# Minibinder variants against a TOBE domain protein

The target is a TOBE domain protein from an unclassified Syntrophorhabdus.

Target sequence: MNTLRGKISELTTSGNMTLAGMDVDGTRMTAVMIGTPEKVSYLRMSGDVELLFNESAVSIGKMIEGQLSLNNQLDCTVERLVMGEILTQVILSFKGEHLTSLITTMSAKRLDLKAGDCVTAFIKTNEVMLKEPDGAGNGD

Starting binder sequence: SDEEARERAEEIFAAAKEGAGDNYDLVRRALELVEERPEIDPVIAELVAEKAARGVEFGLPEEHFQNIVDALEQ

Here is the predicted structure of the unmutated complex.
């Protein structure tokens, strides 16, 4: 499980669904949240949030041209690979933080992924979950 | 089809319920609402079911599951 910390920079609510835009160390990320700012105390402008997403939800692009519907695009460096026969864990560095992508070994070989490569990590908006950060409780 | 999306939502909720621990009753209630209310858009039901399953996997707090129930009740 990957975890990043961000600050809410945009909120768009329709019914009981909220599209949250967040600043994550200068990179914009988005998530769909079930709930509204009226009901969810941490869904507020400049509010601190944790972003959670699976390693399997992280796709890797290398020299991609064009546009993709994958809204979350993180500029990363490949730090190392742990290659299995079928699955490969790719350890990425994003702004000094570690992220892990779990892809097929076939894909890792096709992309010729190596330590030091500059890549883009892609995560669908729907794959990002939000929670209140630990220790972000209310002061009395 | 709409019927297939509803069936997938029900299957997802049922699986999530079994892993929900302290949130079992909220996830069960969400499943009941999808089963009881045919007016719920099946695509929305499936999305909400996926959010419930992910919430169980990540150990999200009760508030997450209460928000899901509240959304399905409207």
């Amino acid at each position: 499980m990957n975890t990043l910390r961000g600050k809410i920079s945009e909120l768009t609510t329709s019914g009981n669904m909220t599209l949250a835009g967040m600043d994550v160390d200068g990179t914009r990320m988005t998530a769909v949240m079930i709930g509204t700012p009226e009901k969810v105390s941490y869904l507020r402008m400049s509010g601190d949030v944790e972003l959670l997403f699976n390693e399997s939800a992280v796709s890797i692009g290398k020299m991609i041209e064009g546009q993709l519907s994958l809204n979350n695009q993180l500029d990363c460096t490949v730090e190392r690979l742990v290659m299995g026969e079928i699955l490969t864990q790719v350890i990425l560095s994003f702004k000094g933080e570690h992220l892990t992508s779990l892809i097929t070994t076939m894909s890792a070989k096709r992309l010729d992924l190596k330590a030091g490569d500059c890549v883009t990590a892609f995560i669908k908006t729907n794959e990002v979950m939000l929670k209140e950060p630990d220790g972000a409780g209310n002061g009395d | 089809s709409d019927e297939e999306a509803r069936e997938r939502a029900e299957e997802i909720f049922a699986a999530a319920k079994e892993g929900a621990g302290d949130n079992y009753d909220l996830v069960r209630r969400a499943l009941e609402l999808v089963e009881e209310r045919p007016e719920i858009d099946p695509v929305i039901a499936e999305l909400v079911a996926e959010k419930a399953a992910r919430g169980v996997e990540f150990g999200l707090p009760e508030e997450h599951f209460q928000n899901i129930v509240d959304a399905l009740e409207q």

All structures and binding effects described here are computational predictions, not measurements.

## K51L/Q74S

Binder K51, in helix 3, hydrogen-bonds to the backbone of target V32 and N126 and rests against I34 and M129. The binder's C-terminal Q74 packs against and hydrogen-bonds to target N16. With K51L/Q74S, the modelled complex seems more loosely bound, so the starting sequence remains the working design.

S74 keeps the bond to N16 without the packing. L51 keeps the nonpolar contacts but has no amine to offer the target backbone, a likely cost that new contacts from binder V48 and R54 do not offset.

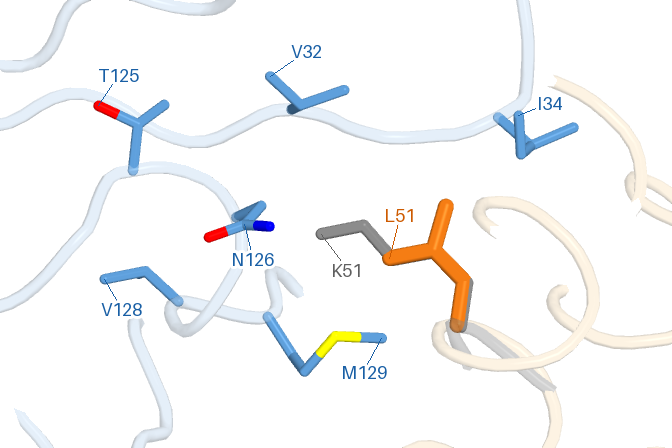
K51L near target V32, I34, N126 and M129, with the old side chain gray, the new one orange and target residues blue. Throughout, dashed lines are the polar contacts of just the one model drawn; the description keeps to bonds found in a majority of the models.

## E35R/G55A

Binder E35, in helix 2, has no steady contact with the target, and G55, in helix 3, only grazes target M129. The E35R/G55A variant, modelled in complex with the target, is seemingly a stronger binder and becomes the working design.

R35 stays off the interface and A55 still only grazes M129, while binder L47 gains contact with target N126. These contacts explain little. Alanine may steady helix 3 better than glycine, though the charge reversal could also contribute.

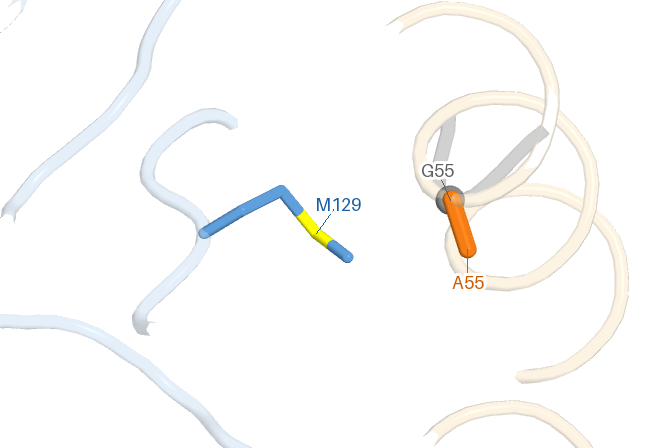
G55A beside target M129.

## R54H/A55I/A71Q

Binder R54 forms a salt bridge with target E127 and leans on M129, which A55 skims. A71, in helix 4, sits against target N16. Per the model, R54H/A55I/A71Q probably lowers affinity sharply, and the changes are dropped.

No reliable pose emerges. Larger side chains may not fit at 55 or 71, but their effects cannot be separated from that of H54.

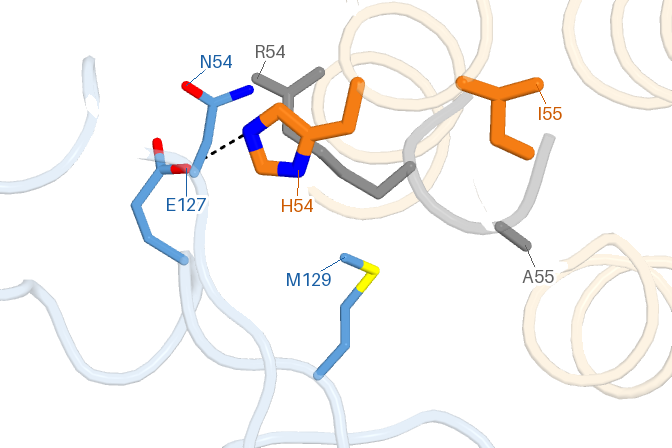
R54H and A55I near target N54, E127 and M129.

## A15S/R54N/E63H

Binder A15, in helix 1, is off the interface. R54 pairs with target E127 and contacts M129, and E63, in helix 4, brushes target V40 and Y42. Judged against the working design, A15S/R54N/E63H confers improved predicted binding, and all three changes are carried forward.

Binder N54 gives up the salt bridge but stays on M129, and S15 makes no steady contact. H63 packs against target Y42 and hydrogen-bonds to it. Binder H64 gains a bond to the backbone of target L130, and V48 settles against target I34. Better anchoring of helix 4 may account for the gain, and the salt bridge appears dispensable.

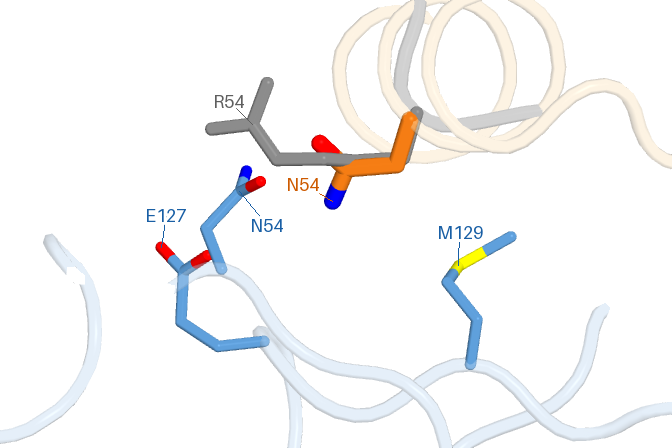
R54N near target N54, E127 and M129.

## E57M/N67Q

Binder E57, in helix 3, hydrogen-bonds to target N54. Binder N67, in helix 4, bonds to the backbone of target I34 and lies against I34 and G35. With E57M/N67Q, the predicted complex seems less tightly bound, and neither change is kept.

M57 merely packs on target N54. Q67 extends its contacts to K39 and V40 but loses the backbone bond, and the bond from binder H64 to target L130 also disappears. Extra packing seems a poor substitute for these hydrogen bonds.

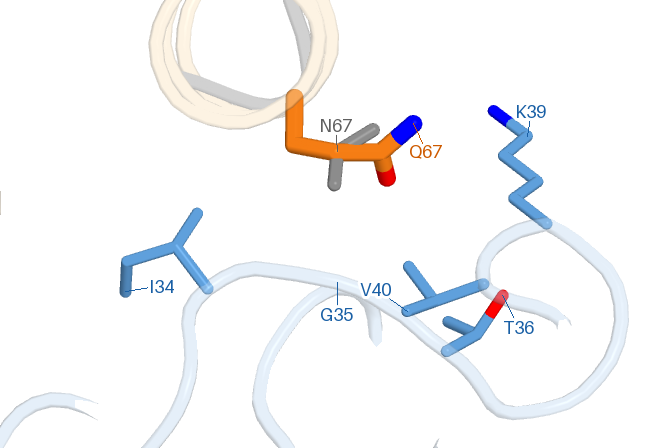
N67Q near target I34, G35, K39 and V40.

## L47V/V48F/K51R

Along binder helix 3, L47 contacts target M17 and N126, and V48 contacts I34. K51 now bonds to the backbone of target V32, N126 and V128 while lying against V32, I34 and M129. Modelled with the target, L47V/V48F/K51R appears to be a much weaker binder and is set aside.

The variant cannot be placed with confidence. Arginine preserves the charge, but its broad guanidinium group may not fit where the lysine amine does. The size changes at 47 and 48 could equally be responsible.

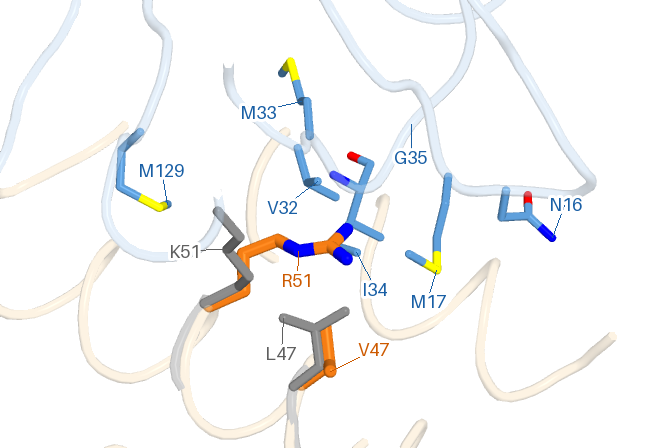
K51R and L47V, overlaid on the working design's pose, near target M17, V32, I34 and M129.

## L47R/E57D/L60M

Binder L47 rests on target M17 and N126, and E57 bonds to target N54. L60, in the loop after helix 3, touches target M129 and K131. According to the model, L47R/E57D/L60M probably reduces affinity greatly, and the working design stands.

Neither R47 nor D57 holds a steady contact. M60 adds target L52 to the leucine's partners, and binder K51 gains packing on N126. The loss more likely comes from placing a charge beside nonpolar M17, shortening the acid at 57, or both.

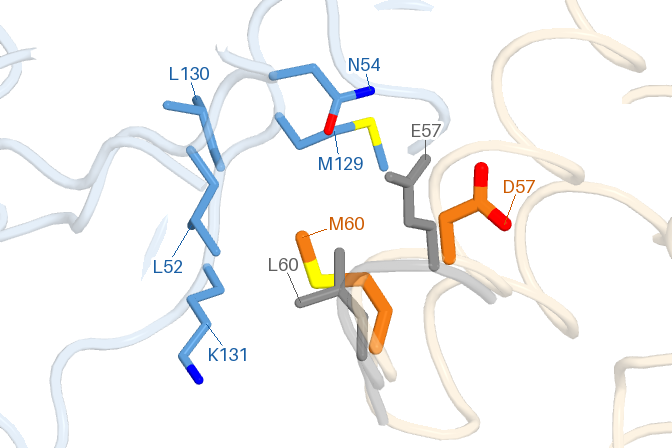
L60M and E57D near target L52, N54, M129 and K131.

## E10K/V27I/E57D

Binder E10 and V27, in helices 1 and 2, make no steady target contact, whereas E57 bonds to target N54. Relative to the working design, E10K/V27I/E57D confers greatly diminished predicted binding and is not adopted.

No dependable pose is found. E57D is the only change at the interface, again suggesting that aspartate is too short, although the other two could disturb the binder's fold.

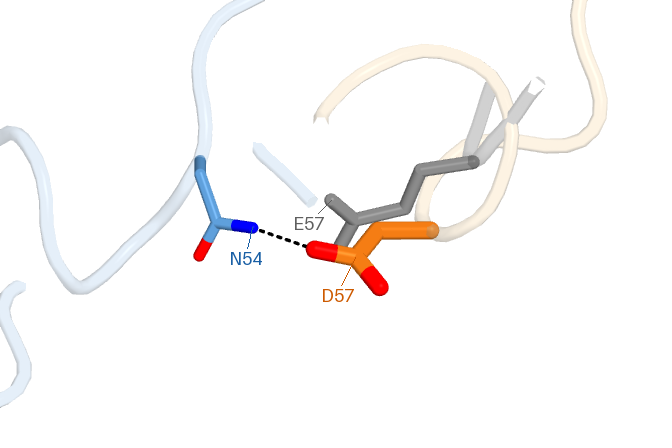
E57D beside target N54.

## K51E/A71G

Binder K51 donates hydrogen bonds to the target backbone at V32, N126 and V128, and A71 contacts target N16. With K51E/A71G, the computed complex seems far more loosely bound, and the changes are discarded.

The binding pose is uncertain. A carboxylate cannot donate to backbone carbonyls and would probably be repelled by them. Glycine may also loosen the end of helix 4.

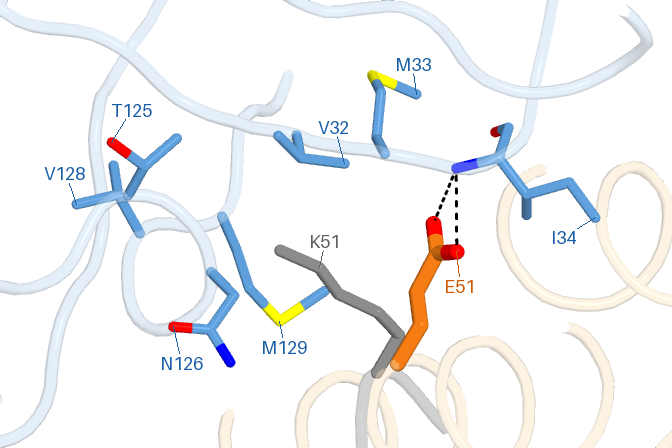
K51E near target V32, N126, V128 and M129.

## E57I/F58T

Binder E57 bonds to target N54, and its neighbor F58 nestles among target M1, L52, F53, N54 and M129. The E57I/F58T variant is seemingly a far weaker binder in the model and is not retained.

I57 scarcely reaches target N54, and T58 keeps only L52 and M129. Binder V48 loses target I34, and K51 trades packing on M129 for N126. Threonine probably leaves the aromatic site underfilled, and two adjacent β-branched residues may strain the helix.

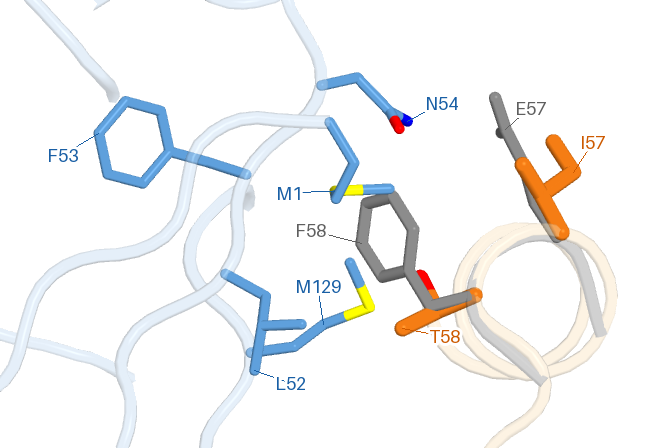
F58T and E57I near target M1, L52, F53, N54 and M129.

## H63Q/N67F

In binder helix 4, H63 packs against and bonds to target Y42, while N67 bonds to the backbone of target I34. Per the model, H63Q/N67F probably weakens affinity substantially, so the working design is unchanged.

The prediction settles on no trustworthy pose. Phenylalanine cannot make the asparagine's hydrogen bond and may crowd target G35, while glutamine lacks a ring to lay against Y42.

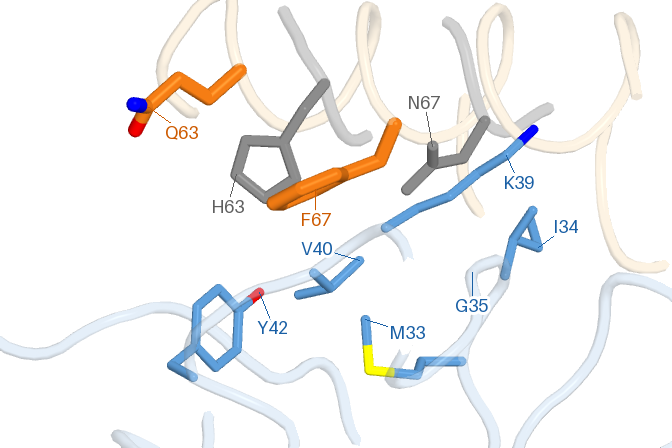
N67F and H63Q near target I34, G35, V40 and Y42.

## I44Q/A55V/F58Y

In binder helix 3, I44 and A55 lightly touch target M17 and M129, respectively, and F58 occupies the site around target L52 and F53. Compared with the working design, I44Q/A55V/F58Y confers much poorer predicted binding and is dropped.

Its placement on the target is unresolved. The tyrosine hydroxyl may be hard to bury, and valine, like isoleucine earlier, may be too bulky at 55. An effect of Q44 cannot be excluded.

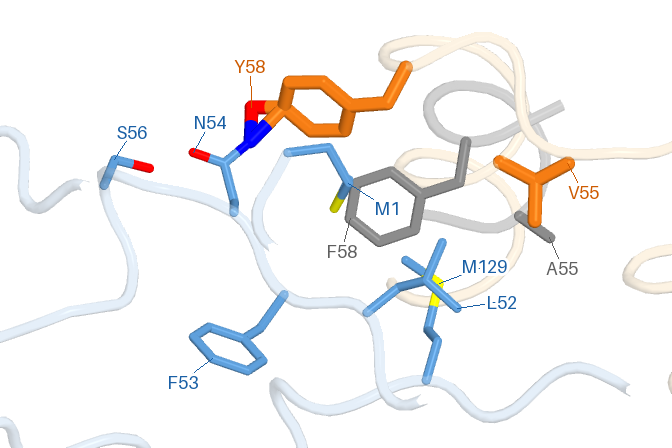
F58Y and A55V near target M1, L52, F53 and M129.

## F58L/Q74S

Binder F58 contacts target M1, L52, F53, N54 and M129, and Q74 hydrogen-bonds to target N16. With F58L/Q74S, the modelled complex seems much less tightly bound, and neither change is carried forward.

L58 loses target F53 and N54, and binder L60 comes away from target K131. Since S74 preserves the bond to N16, the missing ring is the likelier cause. Hydrophobicity alone does not seem enough at 58.

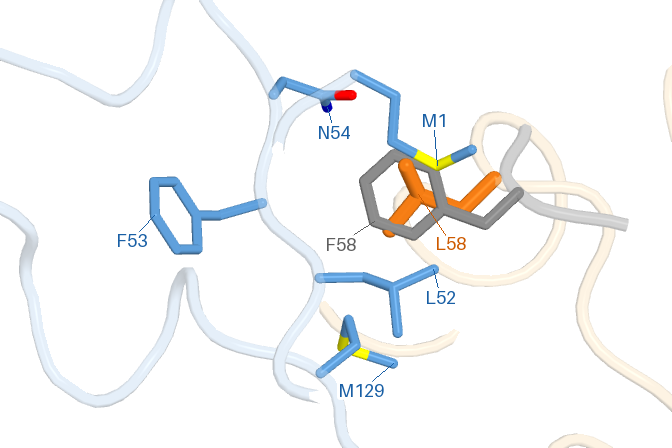
F58L near target M1, L52, F53, N54 and M129.

## I44W/K51L/Q74Y

Binder I44 grazes target M17, K51 bonds to the target backbone while packing on V32, I34 and M129, and Q74 bonds to target N16. Modelled in complex with the target, I44W/K51L/Q74Y is seemingly a much weaker binder and is set aside.

W44 now packs on M17, and binder H64 meets target M33. However, L51 retains only its I34 contact, and Y74 hardly touches N16. As in the earlier K51L variant, new packing apparently fails to replace the lysine's bonds.

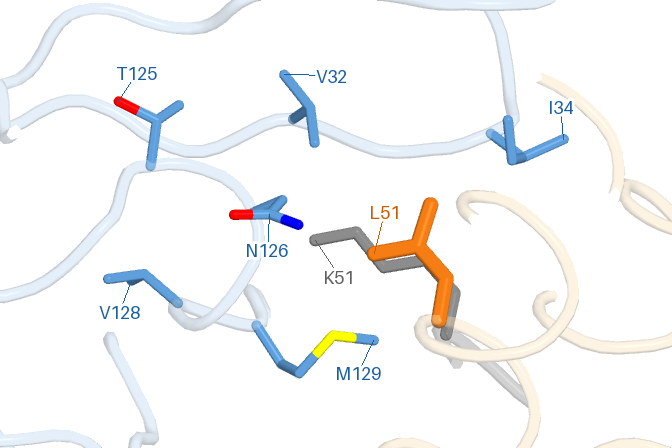
K51L near target V32, I34, N126, V128 and M129.

## A55I/N67Q/A71Q

Binder A55 skims target M129, N67 bonds to the backbone of target I34, and A71 sits against target N16. The model suggests that A55I/N67Q/A71Q lowers affinity sharply, and the working design stands.

No convincing pose results. N67Q still permitted one when paired with E57M, whereas both variants containing A55I/A71Q lack one. This points toward crowding at 55 or 71, without distinguishing them.

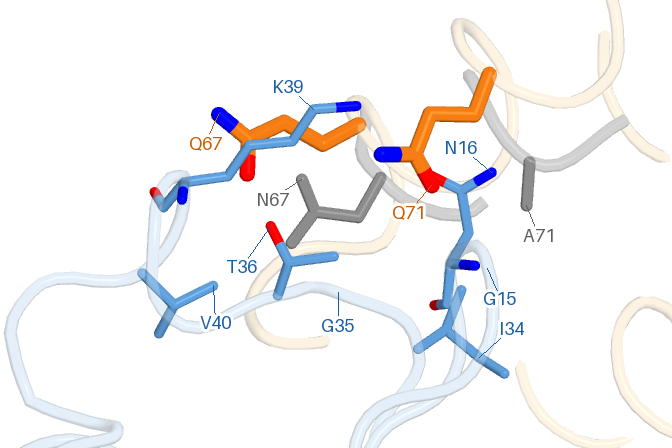
N67Q and A71Q, overlaid on the working design's pose, near target N16, I34, G35 and K39.

## L47F/N54D/I68A

Binder L47 contacts target M17 and N126, binder N54 rests on target M129, and I68, in helix 4, packs against target I34. Judged against the working design, L47F/N54D/I68A confers greatly diminished predicted binding and is not kept.

F47 reaches additionally to V32 and I34, but A68 nearly loses I34, and D54 brings a negative charge close to target E127. Binder H64 and Q74 lose their bonds to target L130 and N16. Charge repulsion and a less well seated helix 4 plausibly outweigh the ring's added contacts.

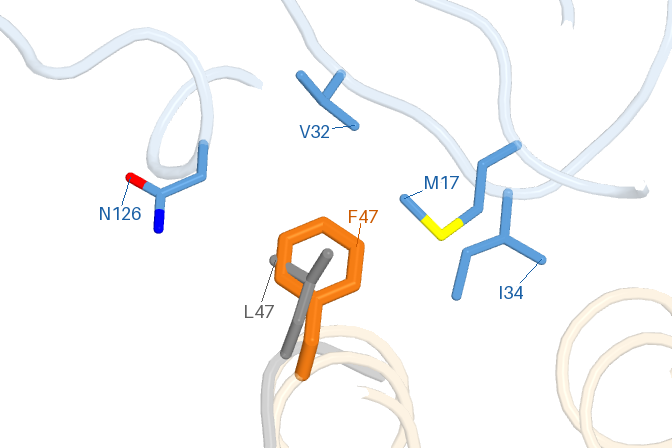
L47F near target M17, V32, I34 and N126.

## V48K/K51I/N54W

Binder V48 contacts target I34, K51 bonds to the backbone of target V32, N126 and V128, and binder N54 leans on target M129. With V48K/K51I/N54W, the predicted complex seems far more loosely bound, and the changes are discarded.

The model gives no reliable arrangement. Isoleucine cannot make the backbone bonds, K48 would put a charge beside nonpolar I34, and tryptophan may be too large at 54. Any of these could suffice.

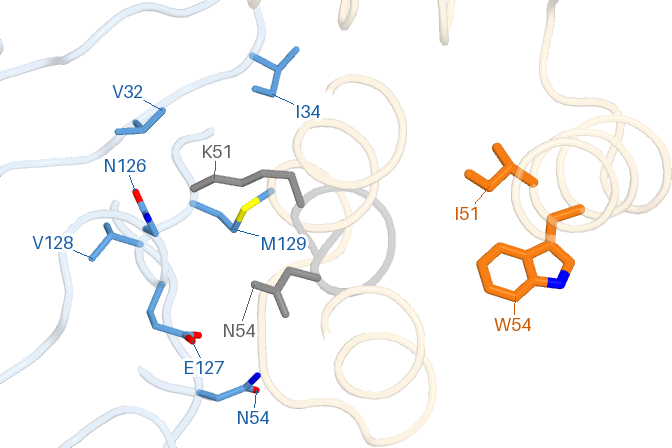
K51I and N54W, overlaid on the working design's pose, near target V32, N126, E127 and M129.

## E57R/N67K/Q74Y

Binder E57, N67 and Q74 hydrogen-bond to target N54, the I34 backbone and N16, respectively. The E57R/N67K/Q74Y variant, modelled with the target, is seemingly a far weaker binder and is not adopted.

R57 only packs on target N54, K67 brushes M33, I34, V40 and Y42, and Y74 barely reaches N16. Binder L60 leaves target M129 and K131, and H63 loses its bond to Y42. The lost hydrogen bonds probably explain the decline, perhaps with repulsion from nearby target lysines.

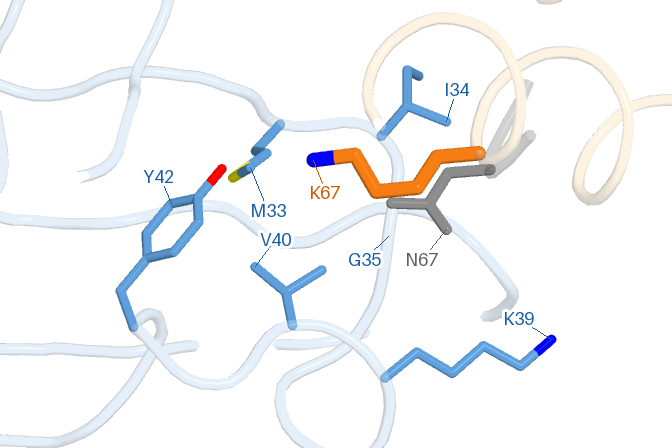
N67K near target M33, I34, K39, V40 and Y42.

## What the target wants from a binder

The best design carries A15S/E35R/R54N/G55A/E63H. It has a confidently modelled interface and is predicted to bind far better than the starting design.

Final binder sequence: SDEEARERAEEIFASAKEGAGDNYDLVRRALELVRERPEIDPVIAELVAEKAANAVEFGLPEHHFQNIVDALEQ

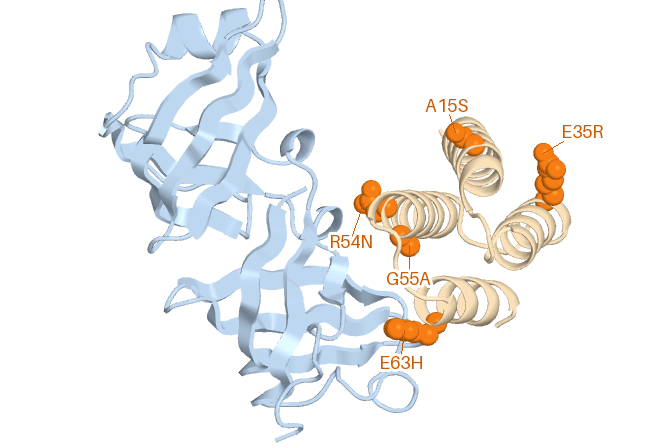
The whole final complex, with the target pale blue, the binder pale orange and side chains that differ from the start as orange spheres.

The predictions favor an interface carried by binder helices 3 and 4, although every variant combines changes, so individual preferences remain inferences. The clearest are lysine at 51, bonding to the backbone of target V32, N126 and V128, and phenylalanine at 58, filling the site formed by target M1, L52, F53, N54 and M129. Medium-sized aliphatic binder residues surround them: L47 on target M17, V48 and I68 on I34, and L60 on M129 and K131.

Polar positions appear to need the right length as well as the right chemistry. The predictions favor binder E57 for target N54, N67 for the I34 backbone, and H63 for Y42. Binder H64 and Q74 add hydrogen bonds to the target's L130 backbone and N16, and D70 forms a salt bridge with target K39. Neutral asparagine serves at binder position 54, and alanine at 55 and 71.

The predictions disfavor replacing K51 or F58 even with similar residues, putting charges at 47 or 48, placing an acid at 54 beside target E127, and adding bulk at 55 or 71. Variants that trade hydrogen bonds for additional packing are consistently predicted to bind less well.